Engineer: The target is the Activator of Hsp90 ATPase homologue 1/2-like C-terminal domain-containing protein from Mycobacteriales.

Target sequence: MTTITDVRREVTVATTPERAFDLFTNRMVEWWPEEHHLATSPVVAMTVEPRVGGRIYDSCEDGSESVWGQVTEWDPPAGFTFAWMITGTWQLETDVDKASRVSVSFAPDGDGTRVTVVHKDFWRLGEGGQGMADAVGAAEGWGSGLKRFAEFAAG

Starting nanobody, numbered sequentially along its chain: QVQLVESGGGMVQPGGSLRLSCAASGFTFSKHIMSWVRRAPGKGPEWVSVILPKWGATNYADSVEGRFTISRDNAKNTLYLQMNSLKPEDTALYYCARRDGGSHVLEFGYWGQGTQVTVSS

Folding the sequences together gives this model.
Amino acid sequence: MTTITDVRREVTVATTPERAFDLFTNRMVEWWPEEHHLATSPVVAMTVEPRVGGRIYDSCEDGSESVWGQVTEWDPPAGFTFAWMITGTWQLETDVDKASRVSVSFAPDGDGTRVTVVHKDFWRLGEGGQGMADAVGAAEGWGSGLKRFAEFAAG
Amino acid sequence: QVQLVESGGGMVQPGGSLRLSCAASGFTFSKHIMSWVRRAPGKGPEWVSVILPKWGATNYADSVEGRFTISRDNAKNTLYLQMNSLKPEDTALYYCARRDGGSHVLEFGYWGQGTQVTVSS
């Protein structure tokens, strides 16, 4: 049995937990790295529905939508958790029980906010779980995304 | 029109190595998720590996992880599969496949004609 290590990345942003939560969830399209989109049609909006069971999805220029997350915990401004609805072969997953989990927390850190992402439960993917962990844990994964978020939140 | 042309297959002894190439044309290669898929005798298609276009994240089927390496050269519109420590079970027709976002690569993607890999003593 091989245990897949959780991926934990964090950044401190120069704003309040309430503001950081708002920017993270309601203005995602403005900071989310463009190179991380799966669709070939340009993404024109990203939506996080603010409730347990809510969808996280991209809206594309060609009218298509891609549902890549499902909210499993919603506790503003402290954090939220969602199912990462992407398979080990980088296709959209529809069964929430087969999806890894991403927890995002927002805690005071001096005059700013520490934003922490923990991507966990890669075992749910079965085959390809370690590969997903390696991808999101690499330099261009969550770390790059959080750096872009911090830059966005500062401006 | 979309074209994918695989090459580099052949016969090799167990433990050997091969490097497959896939020349892509008719689309913006650098924007597409690319995959290798194989079809062994008497079996249906089996996904082998995937590589994302910009992020460069990769993943592999458990049966090939640690032995195969997918890569791409966006300037040359070429996808590669380095296959090391080959086993008889790797014998298959290998296809380069273009993935559409959100679609199953095995049902709705574009496929090349394939290149045969035969691993036998």
């Amino acid at each position: 049995m091989t245990t897949i290590t959780d991926v934990r990345r964090e950044v401190t942003v120069a704003t309040t937990p309430e503001r950081a939560f708002d920017l993270f969830t309601n203005r995602m399209v403005e900071w989310w790295p463009e190179e991380h989109h799966l669709a070939t049609s340009p993404v024109v909006a990203m939506t996080v529905e603010p409730r347990v069971g809510g969808r996280i999805y991209d809206s594309c220029e060609d009218g298509s939508e891609s549902v890549w997350g499902q909210v499993t915990e919603w506790d503003p401004p402290a954090g939220f958790t969602f199912a990462w609805m992407i398979t080990g072969t980088w296709q959209l997953e529809t069964d929430v029980d087969k999806a890894s989990r991403v927890s995002v927390s927002f805690a005071p850190d001096g005059d700013g906010t520490r934003v922490t992402v923990v991507h966990k439960d890669f075992w749910r993917l079965g085959e390809g779980g370690q590969g997903m962990a390696d991808a999101v844990g690499a330099a261009e994964g969550w770390g790059s995304g959080l750096k872009r978020f911090a830059e966005f939140a500062a401006g | 029109q979309v074209q994918l042309v695989e090459s580099g297959g052949g016969m090799v002894q167990p433990g050997g190595s091969l490097r497959l190439s896939c020349a892509a044309s008719g689309f913006t290669f650098s924007k597409h998720i690319m995959s290798w898929v194989r079809r062994a005798p008497g079996k249906g298609p089996e996904w082998v590996s995937v590589i994302l276009p910009k992020w460069g994240a990769t993943n592999y089927a458990d049966s090939v992880e640690g032995r195969f390496t997918i890569s791409r050269d966006n300037a040359k519109n070429t996808l590669y599969l380095q296959m090391n420590s080959l086993k008889p079970e790797d014998t298959a027709l290998y296809y380069c496949a273009r993935r559409d976002g959100g679609s199953h690569v095995l049902e709705f993607g574009y496929w090349g004609q394939g290149t045969q890999v035969t691993v036998s003593s």

Analyst: All the structures and binding effects we discuss are computed predictions, not measurements.

Engineer: What does N59S do in the binder's CDR2?

Analyst: Computed binding goes down. N59 hydrogen-bonds to the backbone of target G88 and G128 and rests against G131, whereas the serine candidate has no reliable pose. Serine may be too short to bridge those glycines. The starting design remains the running best.

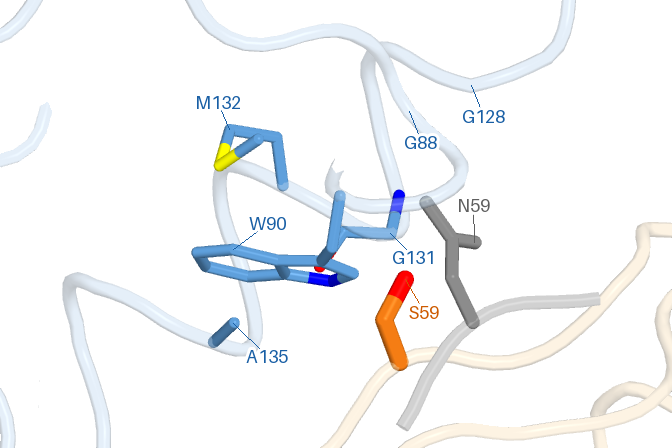
N59S near target G88, G128 and G131, with the old side chain in gray, the new one in orange and target residues in blue. Throughout, dashed lines are the polar contacts of just the one model drawn; the text counts only contacts that most of the models share.

Engineer: And L52N, in the same loop?

Analyst: It is predicted to destabilize the complex, so L52 stays. Leucine lies against target W90, and with asparagine the binder cannot be placed with confidence. A polar amide is probably a poor substitute for a hydrophobic side chain beside that indole ring.

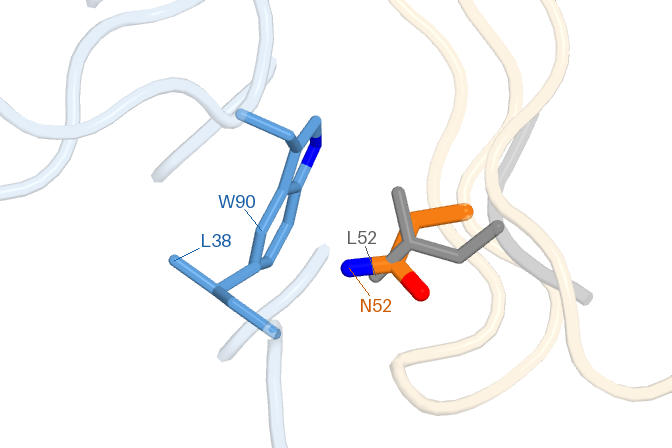
L52N beside target L38 and W90.

Engineer: How does G102L in CDR3 fare?

Analyst: Predicted affinity increases, and this candidate becomes the running best. Glycine only grazes target L92. Leucine nestles against target L38 and L92, and its backbone hydrogen-bonds to that of L92. The likely benefit is covering a hydrophobic patch that glycine, with no side chain, leaves open.

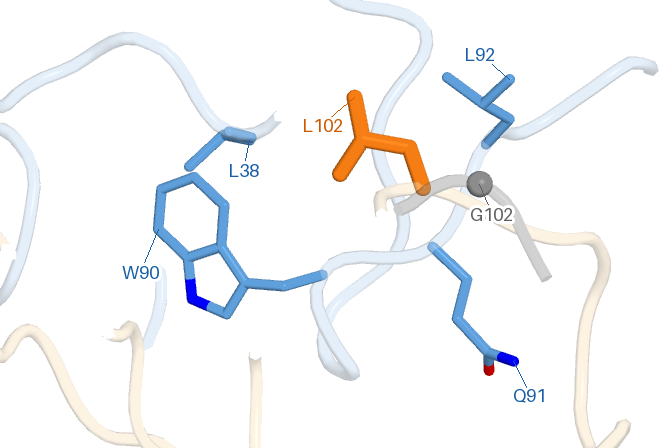
G102L with target L38, W90, Q91 and L92.

Engineer: With L102 in place, what about T58S in CDR2?

Analyst: Computed binding is essentially unchanged. Threonine and serine both just brush target G131, so the lost methyl group seems to contribute little to the interface. The running best keeps T58.

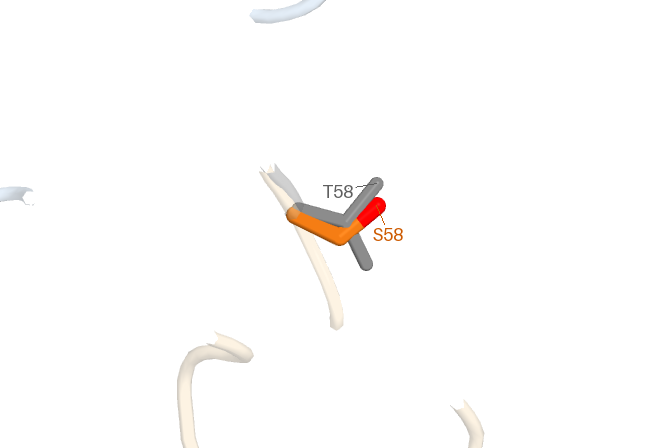
T58S, with no target residue close enough to be drawn.

Engineer: What happens with K54Y, also in CDR2?

Analyst: Predicted affinity is about the same, and K54 is retained. Lysine rests on target E35, while tyrosine reaches both E35 and H36. Elsewhere, target Q91 gains contact with binder L102 and loses it with R99. The ring's broader contact may offset losing a positive charge beside the glutamate.

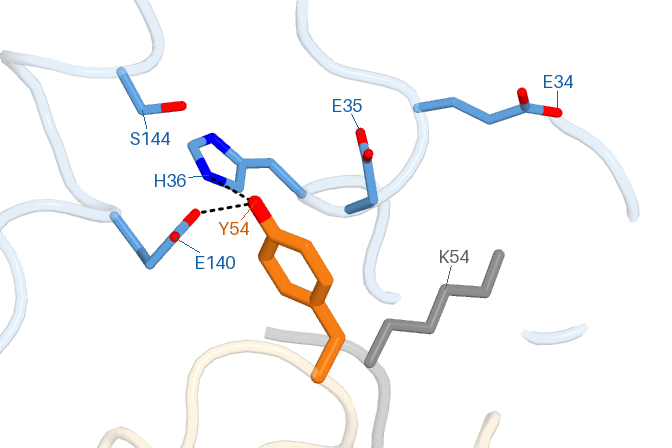
K54Y near target E34, E35 and H36.

Engineer: And the CDR2 mutation A57R?

Analyst: Computed binding goes down sharply, so alanine stays. A57 makes only slight contact with target W90 and A135, and the arginine candidate has no dependable pose. My inference is that a long, charged side chain does not fit beside these largely nonpolar residues. Light contact need not mean spare room.

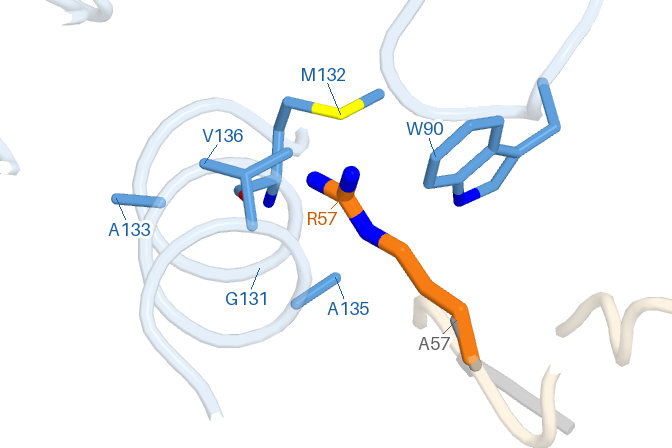
A57R laid onto the earlier design's pose, near target W90, M132, A135 and V136.

Engineer: What is the effect of W55M in that loop?

Analyst: Predicted affinity is much lower. W55 spreads across target H36, W90, A135, V136, E140 and G141, and no convincing arrangement emerges with methionine. Although hydrophobic, a thin, flexible chain probably cannot replace the broad, rigid ring that spans these residues. W55 is kept.

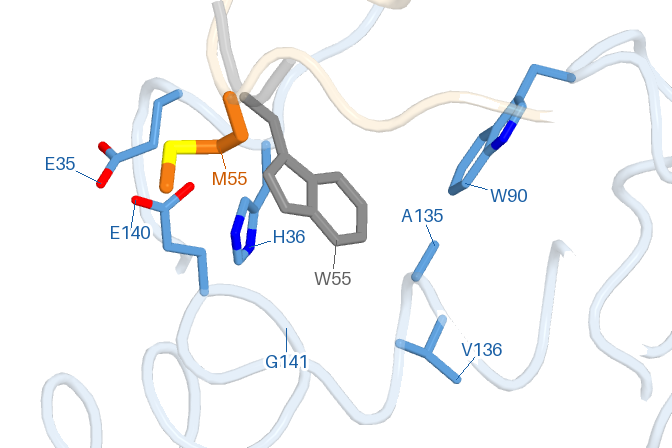
W55M laid onto the earlier design's pose, among target H36, W90, A135, V136, E140 and G141.

Engineer: Over in CDR3, what does H104L do?

Analyst: It leaves the predicted stability of the complex about where it was. Histidine skims target Q91, and leucine sits more fully against it. Extra nonpolar contact with that polar side chain appears to be worth little, and the mutation is not carried forward.

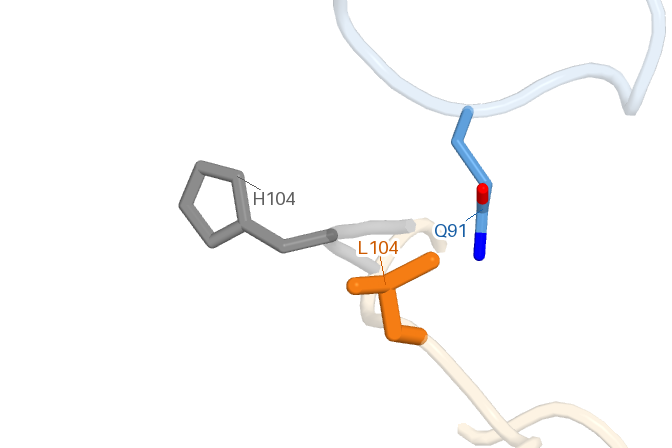
H104L beside target Q91, with the old binder laid onto the new pose.

Engineer: How about L106K, further along CDR3?

Analyst: It is predicted to destabilize the complex greatly. L106 has no persistent target contact in the running best, and the lysine candidate cannot be placed reliably, so the contacts do not explain the loss. Leucine might support the loop's shape, but that is conjecture. L106 stays.

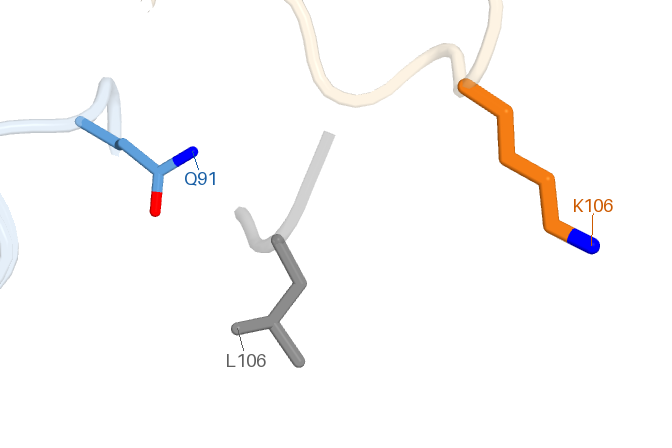
L106K laid onto the earlier design's pose, near target Q91.

Engineer: And S103G, in the same loop?

Analyst: Computed binding holds roughly level. In the running best, serine only lightly touches target Q91, while glycine forms a hydrogen bond to it through its own backbone. Added flexibility could cancel whatever that bond offers. S103 is retained.

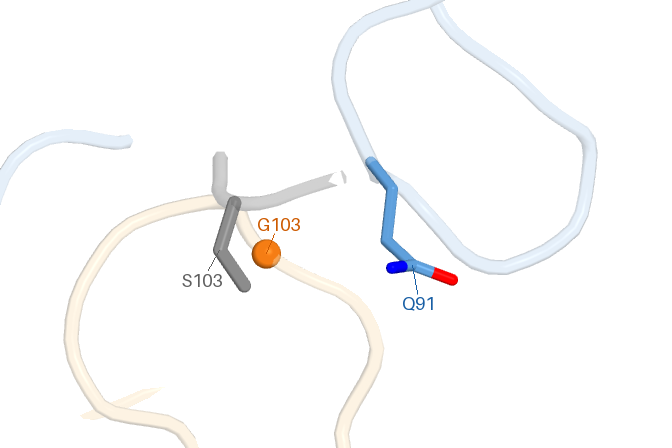
S103G next to target Q91.

Engineer: What about R99Q, at the start of CDR3?

Analyst: Predicted affinity is higher, so R99Q joins G102L in the running best. Both arginine and glutamine lie against target Q91, but glutamine also hydrogen-bonds to the backbone of target W90. Binder V50 gains contact with W90 too. The shorter, neutral amide seems to suit this target loop, perhaps letting its neighbors settle closer.

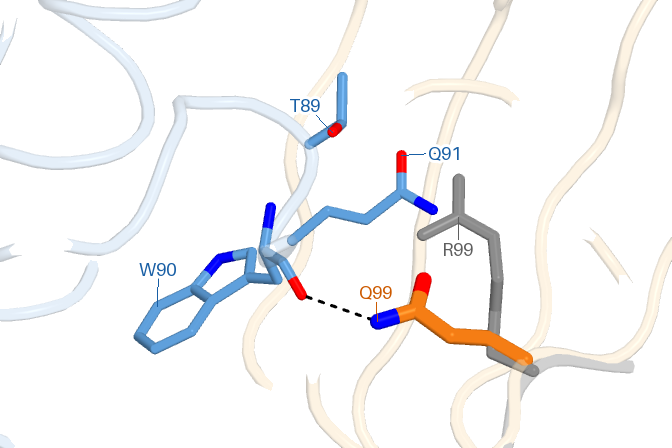
R99Q alongside target T89, W90 and Q91.

Engineer: Building on that candidate, what does L102F do in CDR3?

Analyst: Predicted affinity decreases steeply. Leucine now contacts target L38, W68, I86, Q91 and L92. Phenylalanine keeps most of these but trades W68 for S66, and binder V50 loses its contact with target W90. The rigid ring may fit the patch poorly and shift the binder, despite being hydrophobic. Leucine stays.

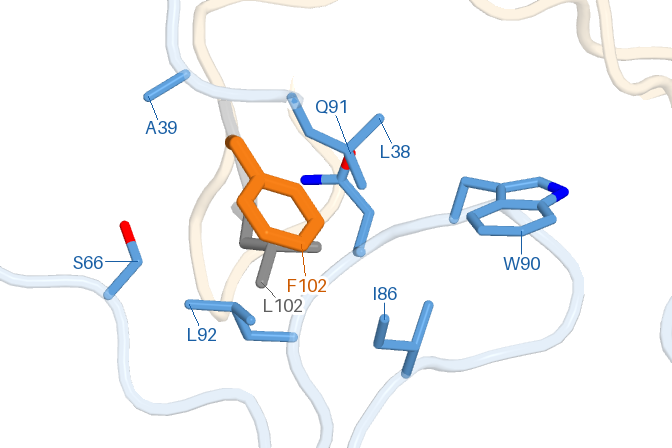
L102F among target L38, S66, I86, Q91 and L92.

Engineer: And L102Y at that position?

Analyst: Computed binding goes down, so leucine stays again. Tyrosine also trades target W68 for S66 and separates binder V50 from target W90. It gives up target Q91, which binder H104 picks up, and makes a backbone-to-backbone hydrogen bond with target L92. Those additions may explain why the loss is smaller than with phenylalanine, though neither ring seems to fit as leucine does.

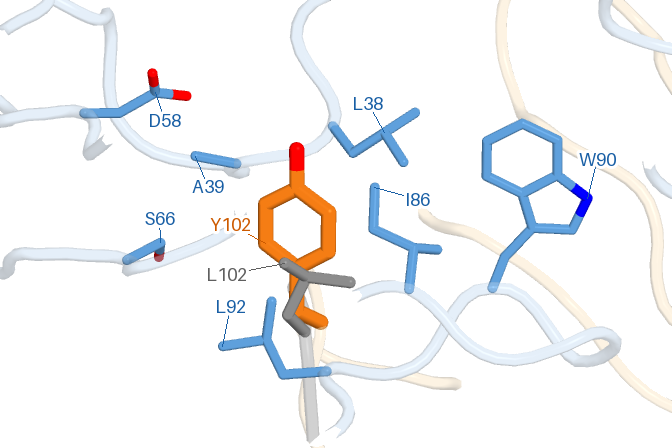
L102Y among target L38, S66, I86 and L92.

Engineer: Returning to CDR2, how does N59Q fare?

Analyst: This mutation is predicted to destabilize the complex severely. Glutamine keeps the hydrogen bond to the backbone of target G88 but loses the one to G128 and the contact with G131. Binder D62 also loses its backbone hydrogen bond to target E127, and binder Q99 no longer rests on target Q91. An extra methylene apparently misplaces the amide, with effects further afield. N59 is kept.

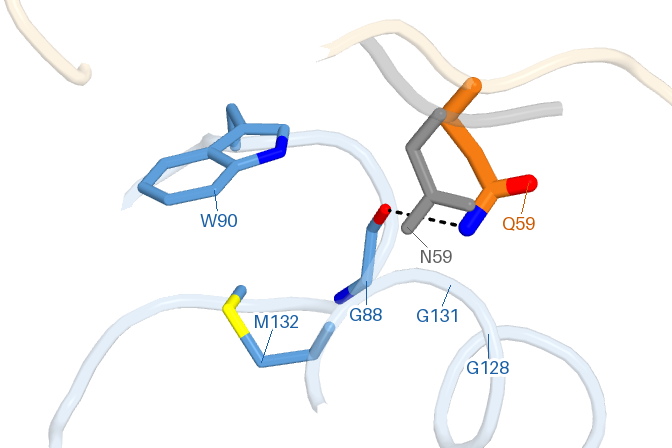
N59Q near target G88, G128 and G131.

Engineer: What does K31L do in CDR1?

Analyst: Computed binding goes up, and K31L is added to the running best. Lysine and leucine each make only glancing contact with target T40, so the contacts do not account for the gain. An effect of removing the charge or altering the loop's shape is possible but unconfirmed.

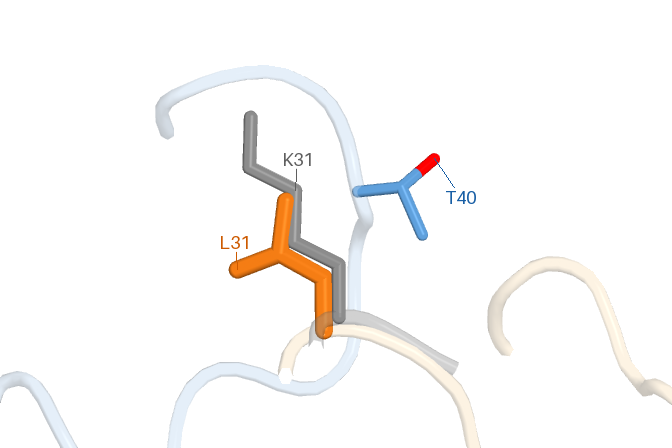
K31L beside target T40.

Engineer: From there, what about Q99S in CDR3?

Analyst: Predicted affinity is lower. Serine loses the hydrogen bond to the backbone of target W90 and hardly reaches Q91. Binder I33 loses target L38, while binder L102 gains target L92 but loses I86 and Q91. Taken with the arginine result, this suggests that glutamine has a suitable reach for the site. Q99 stays.

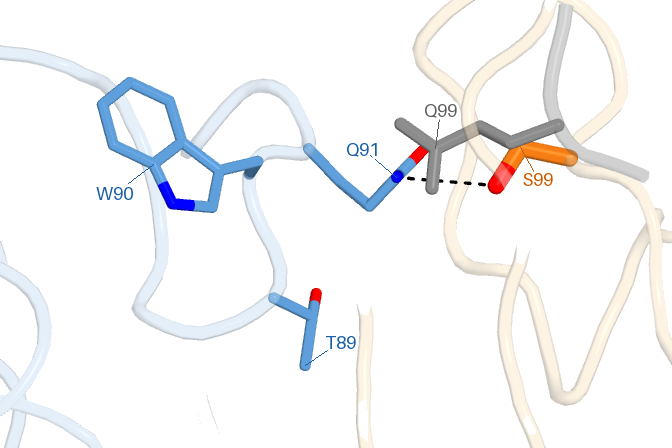
Q99S alongside target T89, W90 and Q91.

Engineer: How does K54N in CDR2 compare?

Analyst: Predicted affinity decreases, so K54 is retained. Both residues touch target E35, and binder L102 gains target L92, so the contacts offer no clear cause. Since tyrosine is tolerated here, charge alone is an unlikely explanation. Asparagine may suffer from having neither lysine's charge nor tyrosine's surface area.

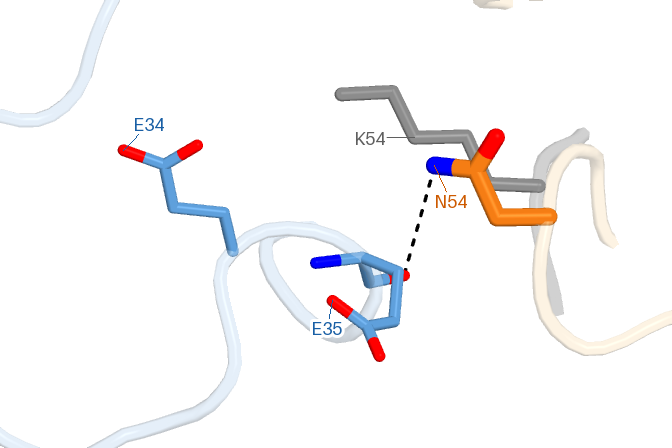
K54N next to target E34 and E35.

Engineer: And N59Y, in the same loop?

Analyst: Computed binding goes down by a wide margin. In place of asparagine's hydrogen bonds to target G88 and G128, there is no trustworthy pose to inspect. The ring is probably too bulky to sit so near the target backbone, consistent with the tight geometry that serine and glutamine suggest. N59 remains.

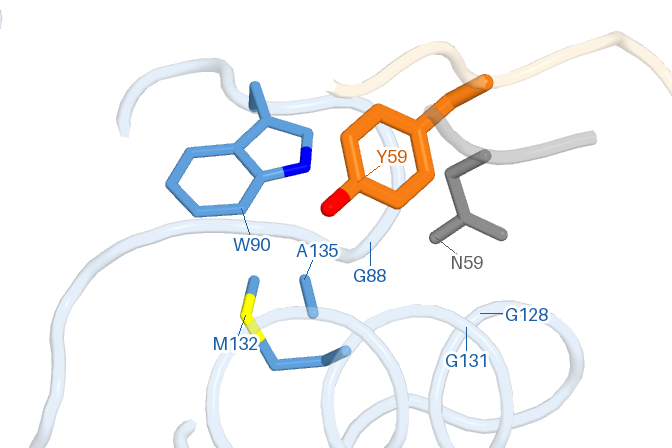
N59Y near target G88, W90, G128 and G131.

Engineer: Which candidate is best overall?

Analyst: The one carrying K31L, R99Q and G102L. Its predicted affinity is much higher than the starting design's, and its interface is modelled with confidence.

Its sequence: QVQLVESGGGMVQPGGSLRLSCAASGFTFSLHIMSWVRRAPGKGPEWVSVILPKWGATNYADSVEGRFTISRDNAKNTLYLQMNSLKPEDTALYYCARQDGLSHVLEFGYWGQGTQVTVSS

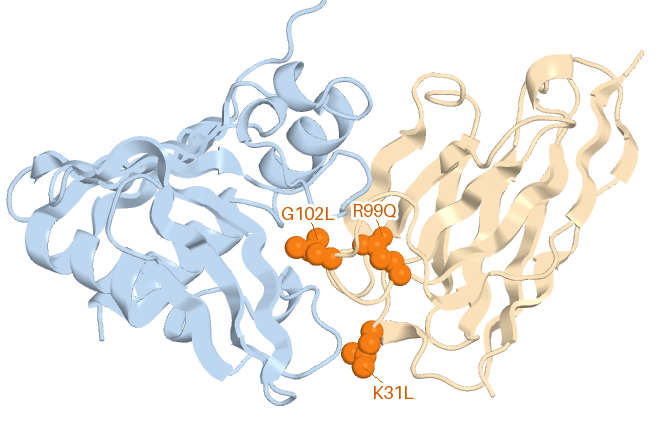
The whole final complex, with the target in pale blue, the binder in pale orange and the side chains changed by K31L, R99Q and G102L as orange spheres.

Engineer: What does this target want from a binder?

Analyst: The predictions favor well-fitted hydrophobic side chains. Binder W55 lays a broad ring across target H36, W90 and the region from A135 to G141. Binder L52 covers target L38 and W90, and binder L102 fits the patch formed by target L38, W68 and I86.

They also favor amides of particular lengths aimed at the target backbone: asparagine at binder position 59 for target G88 and G128, and glutamine at 99 for target W90. Around these, binder W47 and V50 rest on target T89, and much of CDR3 gathers at target Q91 and L92. Binder position 54 accepts lysine or tyrosine, and leucine is preferred to lysine at 31 and 106, for reasons the contacts leave unclear.

On the binder, the predictions argue against aromatic rings or glycine at 102, arginine at 57, methionine at 55, asparagine at 52 or 54, and longer or shorter replacements for the amides at 59 and 99. The mutations tried at 58, 103 and 104 make little difference to computed binding.